# Tuning a nanobody against PqqD

The target is the pyrroloquinoline quinone biosynthesis peptide chaperone PqqD from Acidobacteriaceae.

Target sequence: MIDTSNRVPQLARGCRVQSRNEDETVLLIPEGLLRLKGAAAEILAFVDGQRTVSQITDALQAQYPPEAHAQIAQEVDGFLRSLHQRSVLLFKEA

Starting nanobody, numbered sequentially along the chain: QVQLQESGGGLVQAGGSLRLSCAASGRISEFFRMGWYRQAPGKERELVATITNSGSINYADSVRGRFTIARDNAKNTVYLQMNSLNPEDTAVYYCNAVLRYELLGVELGYWGQGTQVTVSS

A model of the two together, with the target as the first chain:
């Protein structure tokens, strides 16, 4: 398993986040759309082609008690890797 | 890569039975929820049945009492036993599986390619 904490995630070509109303955010992809639930939209707001996975994780951890931080790191990593597996997201070096 | 493969569809006479299977392959976390949806020509895809990793089950009213969903977590497989089939059950049946990231509440869904079920009168 490659450590991606120092890599910079970036949405793949043809993919973008769109707010459709106050409570509905989607990820547009060439095959259609994915509805974003929970903190997915917030995570993807930090996916800007400049922040590393570690920096994205730090930003989210700041909103939670320290006891949650390890799990947040695992969940951010897992979500971003799942999007990478679907070719929606790329990782590049910092 | 996670892939969902349906099997068990086909042609059956009214009153008959079919059993659908859906196996998940690839690098796999335990899915929070697995289930079946169906889409008849010209209609929207609709829920048939779901089952969570804790065993909570939900059925569409139109299939309650006739269909039974079950899952085998060790095999990452979900089954749909369909009894007392009628022509209205004719559709493409799609397997669905959902990963859930519990703390952040993020869900990510996967779909199979679908299997045709045709019920003749």
């Amino acid at each position: 398993m490659i450590d991606t904490s120092n890599r910079v995630p970036q949405l793949a070509r043809g993919c973008r986040v769109q707010s459709r109303n106050e409570d509905e955010t989607v990820l547009l992809i060439p095959e259609g759309l994915l509805r974003l639930k929970g903190a997915a939209a917030e995570i993807l707001a930090f996916v800007d082609g400049q922040r590393t996975v570690s920096q994205i994780t730090d930003a989210l951890q700041a909103q939670y008690p320290p006891e949650a931080h390890a799990q947040i790191a695992q969940e951010v990593d897992g979500f971003l890797r799942s999007l990478h597996q679907r070719s929606v997201l790329l990782f590049k070096e910092a | 890569q996670v892939q969902l493969q349906e099997s068990g569809g086909g042609l059956v006479q009214a009153g008959g039975s079919l059993r659908l299977s859906c196996a998940a392959s690839g690098r796999i976390s335990e899915f929070f929820r697995m289930g079946w949806y169906r889409q008849a020509p010209g209609k929207e895809r609709e829920l048939v049945a779901t089952i969570t990793n804790s065993g909570s089950i939900n059925y569409a009213d139109s299939v309650r009492g006739r269909f039974t969903i079950a899952r085998d977590n060790a095999k990452n497989t979900v089954y749909l036993q369909m009894n007392s089939l009628n022509p209205e059950d004719t559709a493409v049946y799609y397997c669905n599986a959902v990963l859930r990231y519990e703390l952040l509440g993020v869900e990510l869904g996967y779909w199979g390619q679908g299997t045709q079920v045709t019920v003749s009168s």

All structures and outcomes here are computed predictions, with nothing measured in a lab.

## The CDR3 tip and the neighboring loops

The first candidate, E30R, reverses the charge of the binder's Glu30, a CDR1 residue with no lasting target contact. Predicted affinity is essentially unchanged, and the starting design stays. Arg30 finds no steady partner either, which probably explains the indifference.

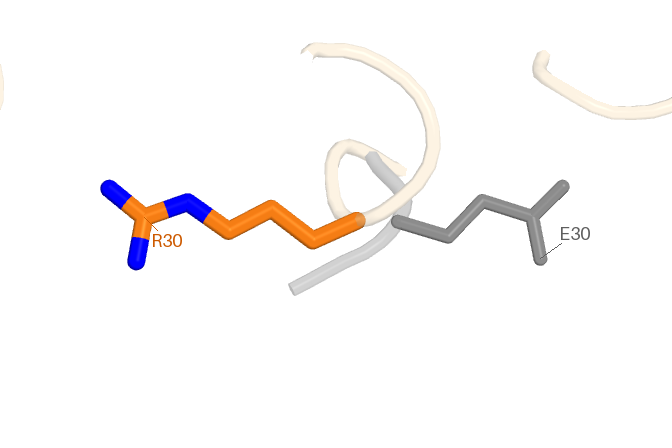
E30R, with no target residue near enough to draw; close-ups show the old side chain in gray, the new in orange and target residues in blue. Dashes in these pictures mark polar contacts in a single prediction; some don't hold up in repeat predictions, and the text doesn't count them.

V106L lengthens Val106 in CDR3, which rests against the target's Ala39, Ala40 and Phe79. Predicted affinity falls sharply. The binder can no longer be placed reliably, so its new contacts are unknown. Leucine may be the wrong size or shape for a space that accepts the compact, beta-branched valine.

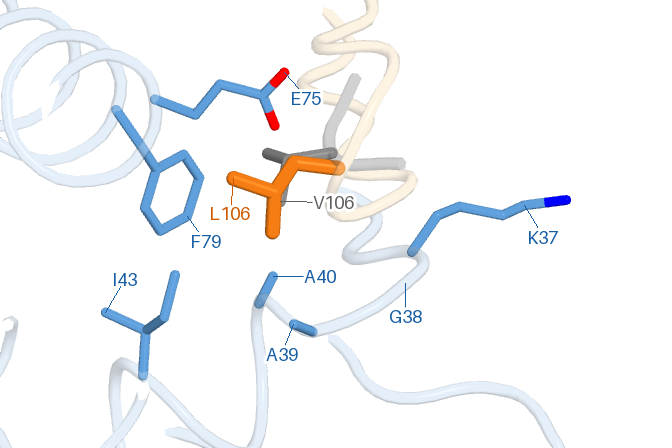
V106L among target residues including Ala39, Ala40 and Phe79.

L104Y changes the binder's Leu104, which touches the target's Ala39, Tyr64 and Glu75 and hydrogen-bonds through its backbone to Ala39 and Glu75. The mutation is computed to be strongly unfavorable. No trustworthy arrangement of the complex emerges, perhaps because a rigid ring with a polar tip cannot fit where leucine does.

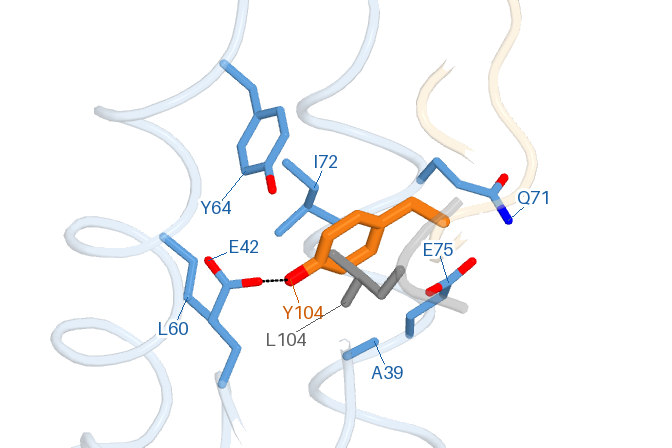
L104Y with nearby target residues, including Ala39, Tyr64 and Glu75.

In CDR2, I57T puts a smaller, polar side chain in place of Ile57, which has no steady contact with PqqD. This is expected to hurt, so the starting design remains the best so far. The binding position becomes uncertain, and the contacts do not explain why.

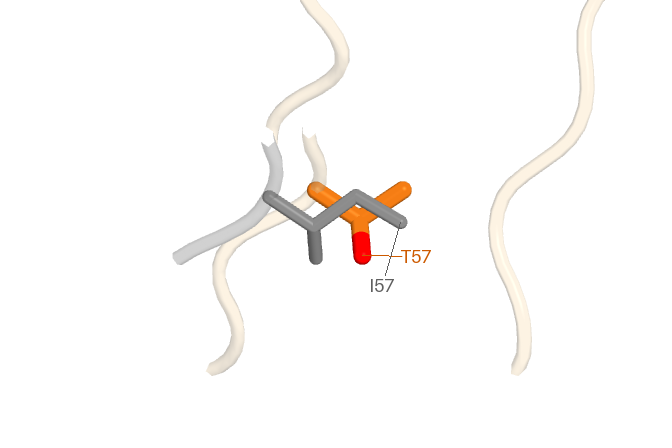
I57T, with no target residue close enough to show.

## The CDR3 flanks and the target helices

L103F+G109D changes both sides of CDR3. The binder's Leu103 lies against the target's Ala68, Gln71 and Ile72 and has a backbone hydrogen bond to Glu75, while the binder's Gly109 has one to the target's Arg86. Predicted affinity rises, making this the best design so far.

Phe103 keeps leucine's contacts and also reaches the target's Tyr64, which the binder's Leu104 stops touching. Asp109 keeps the backbone bond. An aromatic neighbor may suit Tyr64, and a negative charge may suit the surroundings of Arg86, although no salt bridge appears. This candidate cannot separate the two contributions.

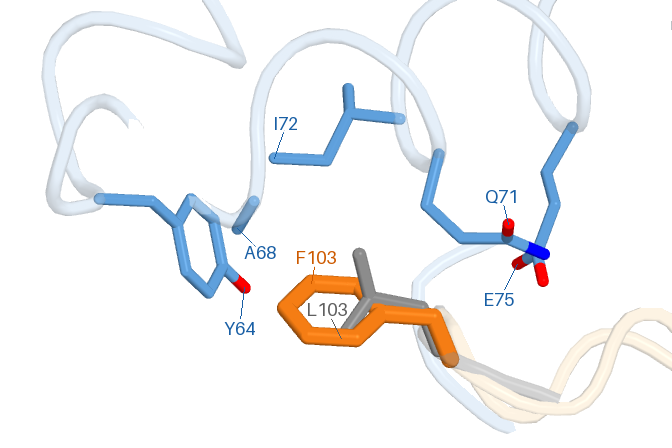
L103F beside the target's Tyr64, Ala68, Gln71, Ile72 and Glu75.

E30R+Y101F pairs the earlier charge reversal with removal of the hydroxyl from the binder's Tyr101. That tyrosine lies over the target's Glu75, Gly78 and Phe79, hydrogen-bonding to Ser82 and to the backbone of Gly78 and Phe79. The pair is computed to be unfavorable and is dropped.

Arg30 still has no steady partner, and Phe101 keeps the packing without the hydrogen bonds. Other contacts rearrange, with the binder's Leu104 losing its backbone bond to the target's Ala39. The lost bonds might matter here, but neither mutation can be blamed alone.

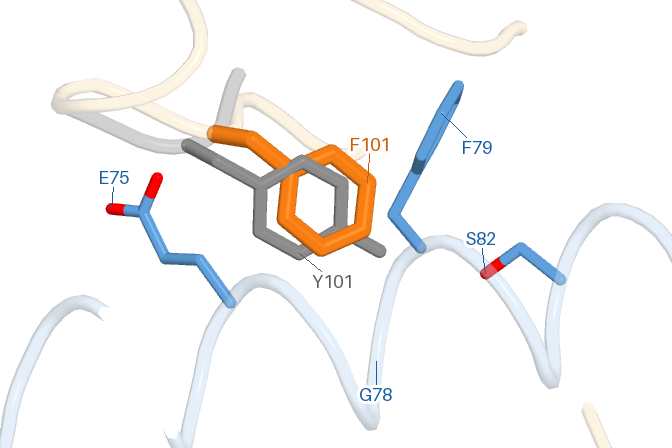
Y101F against the target's Glu75, Gly78, Phe79 and Ser82.

L99E places an acid near the start of CDR3, where Leu99 only grazes the target's Ser82. The mutation is expected to help and joins L103F+G109D in the best design so far.

Glu99 hydrogen-bonds to Ser82, plausibly because a carboxylate can partner a hydroxyl as leucine cannot. The benefit may also be indirect: the binder's Val2 gains a backbone bond to the target's Gln85, and the binder's Arg27 reaches the target's Met1 and Gly78. Some CDR3 contacts with the target's Ala39 and Ala68 are given up.

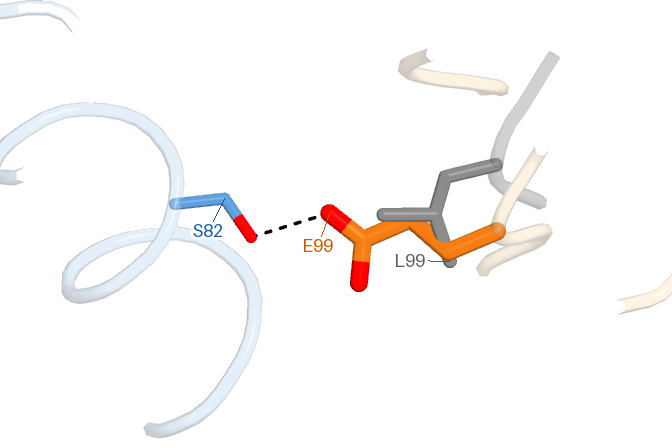
L99E next to the target's Ser82.

L108G+D109F removes the side chain of the binder's Leu108, which touches the target's Leu34, Phe79 and Arg86. It also puts a ring in place of Asp109, whose backbone bonds to that arginine. Predicted affinity falls steeply.

The binder shifts, with Gly108 only brushing the target's Leu33 and Leu34, and Phe109 settling against the target's Leu33 and Arg35. The binder's N-terminus also leaves the target's Gln85. Losing a hydrophobic anchor, a negative charge or both could be responsible.

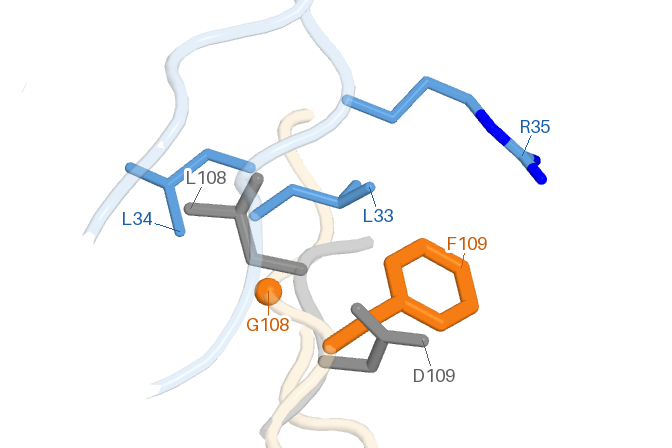
L108G+D109F near the target's Leu33, Leu34 and Arg35, with the old binder overlaid on the new pose.

Y101Q swaps the binder's Tyr101, which covers the target's Glu75, Gly78 and Phe79 and bonds to Ser82, for a flexible amide. The change is computed to be unfavorable. In a shifted complex, Gln101 touches only Glu75 and bonds to its backbone, while the binder's Arg27 loses the target's Met1 and Gly78. Glycine leaves a flat patch on a helix, and a ring probably covers it better than glutamine can.

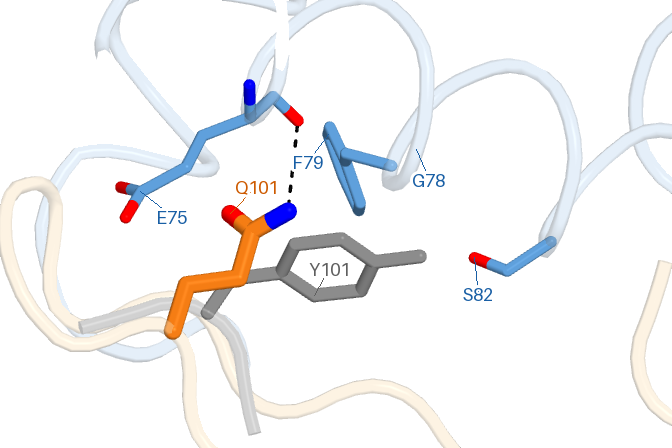
Y101Q with the target's Glu75, Gly78, Phe79 and Ser82.

Y101F now comes alone, removing the hydroxyl from that same tyrosine in a binder that carries Glu99. Predicted affinity rises, and the mutation is carried forward.

Phe101 still covers the target's Glu75, Gly78 and Phe79 but makes no hydrogen bonds. With the binder's Glu99 now partnering the target's Ser82, the hydroxyl may be dispensable. The earlier E30R+Y101F candidate differs at both positions 30 and 99, so this is an inference, but the contrast suggests that a mutation's value depends on its background.

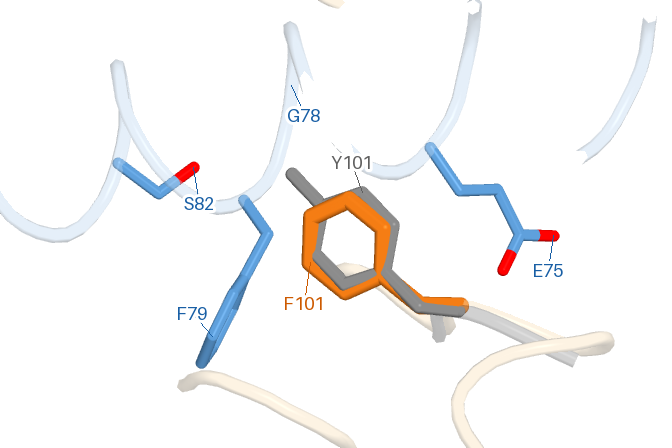
Y101F beside the target's Glu75, Gly78, Phe79 and Ser82.

## The Arg86 edge and the Ala39 pocket of PqqD

L108W enlarges the binder's Leu108, which now sits against the target's Phe79 and Arg86. It is expected to hurt badly. Trp108 keeps those neighbors and adds the target's Leu34 and Leu83, but the binder's Val2 and Arg27 lose hydrogen bonds to the target's Gln85, Gly78 and Ser82. The bulky ring may gain local contact by levering other parts of the binder away.

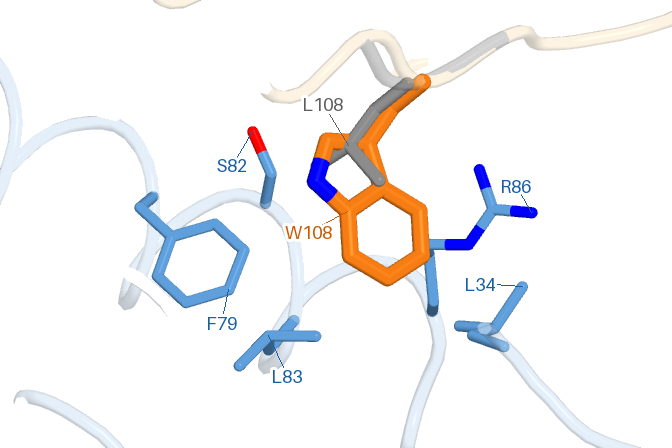
L108W among the target's Leu34, Phe79, Ser82, Leu83 and Arg86.

D109G returns the binder's Asp109, with its backbone bond to the target's Arg86, to the original glycine. Predicted affinity falls a long way.

That bond survives, yet the binder's Val2, Arg27 and Tyr110 lose hydrogen bonds. Because the reversal is made alone, it shows that Asp109 matters to the prediction in this background. Aspartate may supply electrostatic attraction, or hold the loop more firmly than flexible glycine does.

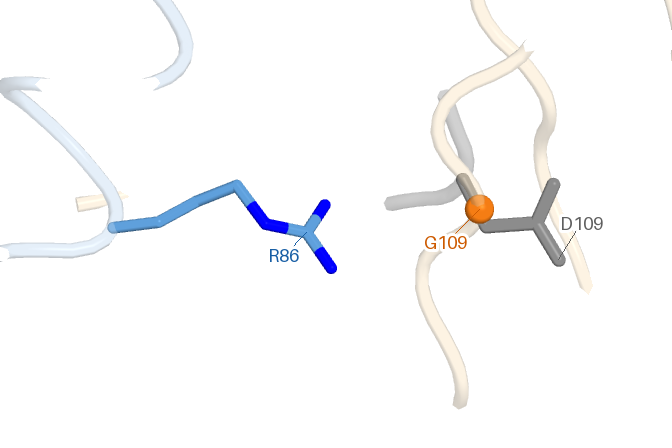
D109G beside the target's Arg86.

Y110L replaces the binder's Tyr110, which hydrogen-bonds to the target's Ser82 and leans on Arg86. The result is computed to be unfavorable. Leu110 hardly reaches Arg86, and although the binder's Glu99 gains a salt bridge to that arginine, its Val2 and Arg27 lose contacts. Leucine probably falls short because it has neither a flat face for arginine nor a hydroxyl for serine.

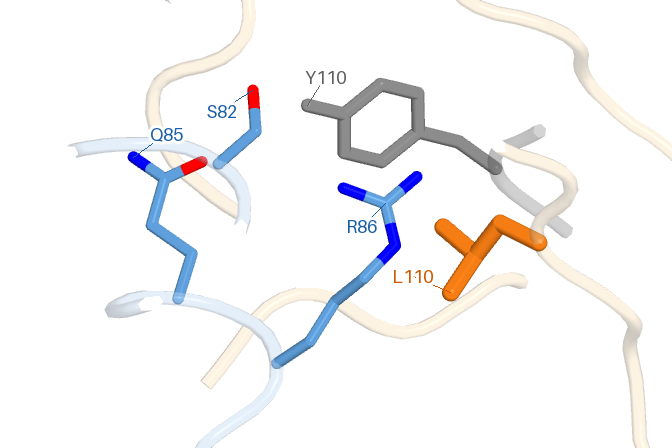
Y110L with the target's Ser82, Gln85 and Arg86.

L104S shrinks the binder's Leu104, by now nestled among the target's Ala39, Ala40, Ile43, Glu75 and Phe79. Predicted affinity falls sharply, and no dependable binding position is found. A small, polar serine would probably leave this largely hydrophobic pocket unfilled.

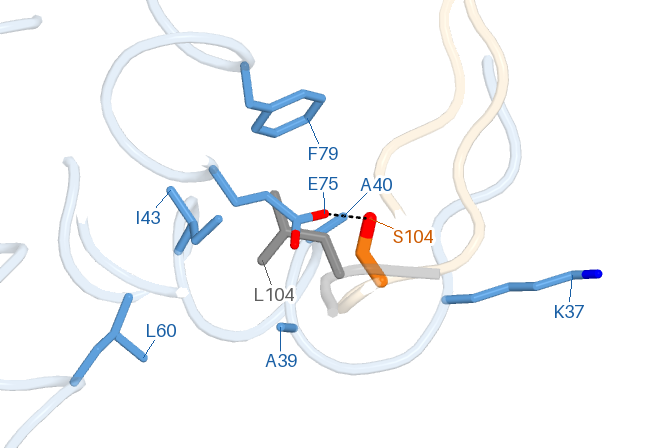
L104S amid target residues including Ala39, Ala40, Ile43 and Phe79.

Y110T puts a short, hydroxyl-bearing side chain where the binder's Tyr110 spans the target's Ser82 and Arg86. This is expected to hurt. Thr110 hydrogen-bonds to Arg86 and the salt bridge from the binder's Glu99 appears again, but the ring's packing and its link to Ser82 are gone. Together with Y110L, this suggests that the site favors tyrosine's combination of reach, ring and hydroxyl.

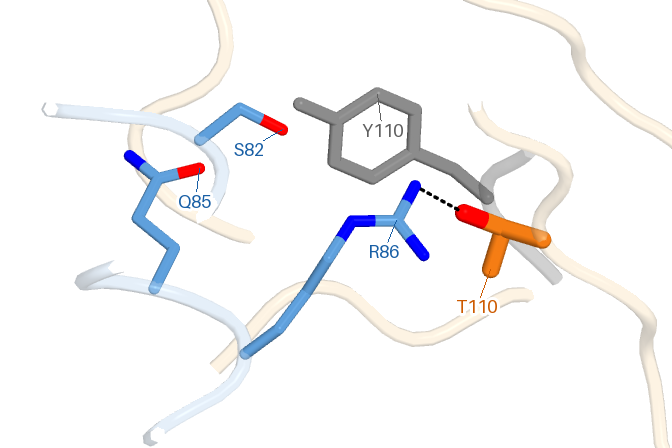
Y110T near the target's Ser82, Gln85 and Arg86.

L104R brings a positive charge to the binder's Leu104, whose target neighbors include Ile43, Phe79 and the acidic Glu75. It is computed to be highly unfavorable, and the binder's placement becomes unreliable. Burying a long, charged side chain likely costs more than Glu75 could repay. Aromatic, small polar and charged replacements have now all fared far worse than leucine.

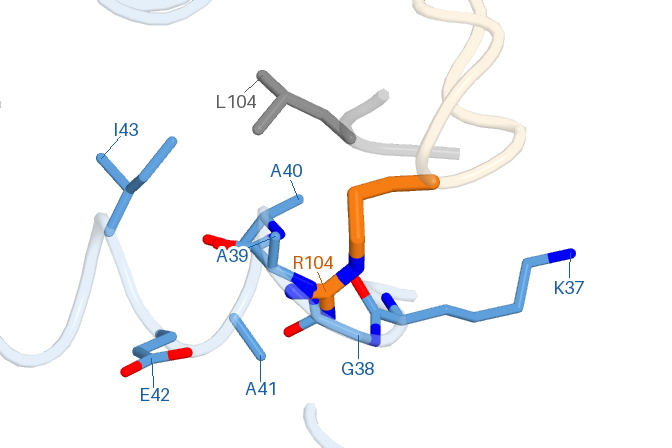
L104R overlaid on the earlier design's pose, with target residues including Ala39, Ala40 and Ile43.

## The helix face around PqqD's Gly78

F101P substitutes proline for the binder's Phe101, which lies across the target's Glu75, Gly78 and Phe79. Predicted affinity falls greatly, with no convincing complex to inspect. Proline removes the aromatic surface and restricts the backbone, so it may also distort the neighboring CDR3 tip.

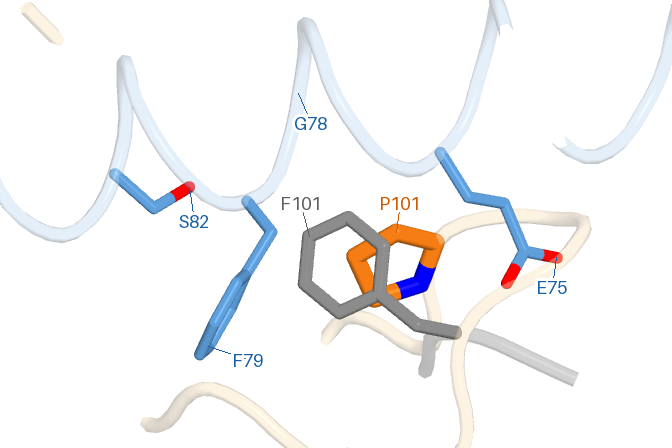
F101P overlaid on the earlier design's pose, with the target's Glu75, Gly78, Phe79 and Ser82.

F101E+L108D turns the binder's Phe101 and Leu108 into acids. Both touch the target's Phe79, the first also meeting Glu75 and Gly78 and the second Arg86. The pair is expected to hurt severely, and the new contacts cannot be assigned with confidence. Phe79 probably loses hydrophobic cover, and the binder's Glu101 could repel the target's Glu75, though neither mutation is isolated.

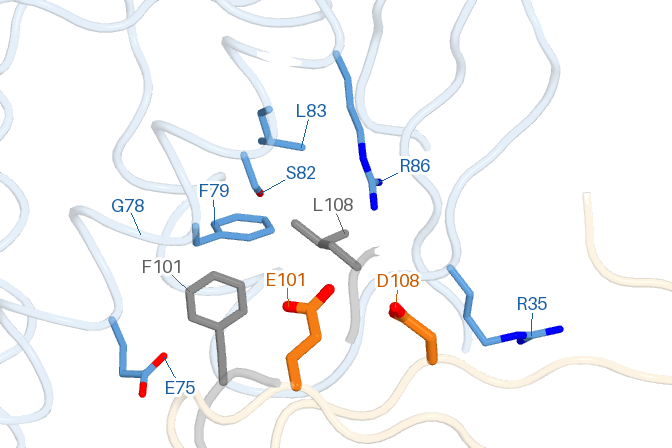
F101E+L108D with target residues including Glu75, Gly78, Phe79 and Arg86.

In CDR1, R27Y replaces Arg27, which lies along the target's Arg81 and hydrogen-bonds to Ser82 and the Gly78 backbone. Predicted affinity falls. Tyr27 makes no lasting contact, suggesting that arginine's flexible reach and hydrogen-bond donors are what connect this loop to the helix.

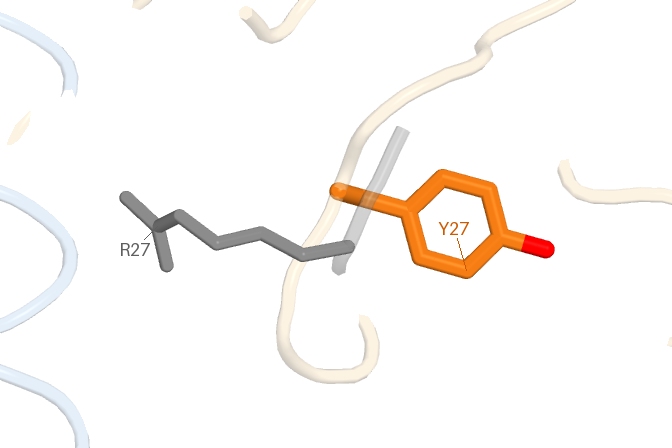
R27Y with the old binder overlaid on the new pose and no target residue near enough to draw.

## The whole interface

The best design overall carries L99E+Y101F+L103F+G109D. Its predicted affinity is far above that of the start, and its interface is modelled with moderate confidence.

Final sequence: QVQLQESGGGLVQAGGSLRLSCAASGRISEFFRMGWYRQAPGKERELVATITNSGSINYADSVRGRFTIARDNAKNTVYLQMNSLNPEDTAVYYCNAVERFEFLGVELDYWGQGTQVTVSS

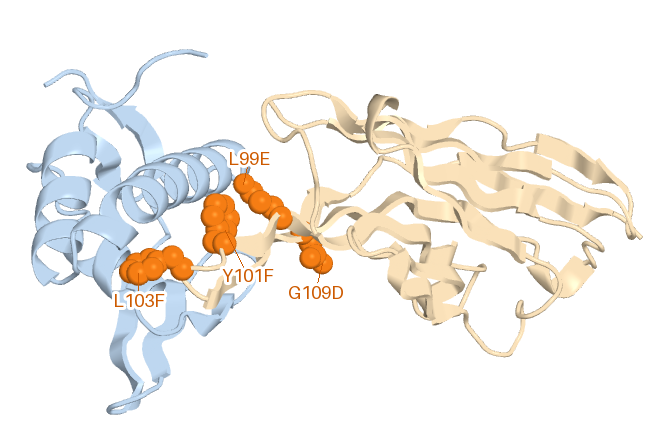
The final complex, with the target in pale blue, the binder in pale orange and side chains that differ from the start as orange spheres.

The predictions favor a CDR3 that lays well-fitted hydrophobic side chains around the target's Phe79, while the backbone of binder residues 102 to 104 hydrogen-bonds to the target's Glu75. Leucine suits positions 104 and 108, and an aromatic ring suits 101, with phenylalanine preferred in the design carrying Glu99. Phe103 fits beside the target's Tyr64, although its own contribution is never isolated.

Around this core, they favor polar partners for the target's Ser82 and Arg86: arginine at binder position 27, glutamate at 99, aspartate at 109 and tyrosine at 110. They disfavor extra bulk at 104, 106 and 108, polar or charged replacements in the hydrophobic core, proline at 101 and glycine at 109. Added local contacts are no guarantee of higher predicted affinity, especially when hydrogen bonds elsewhere along the target helix are lost.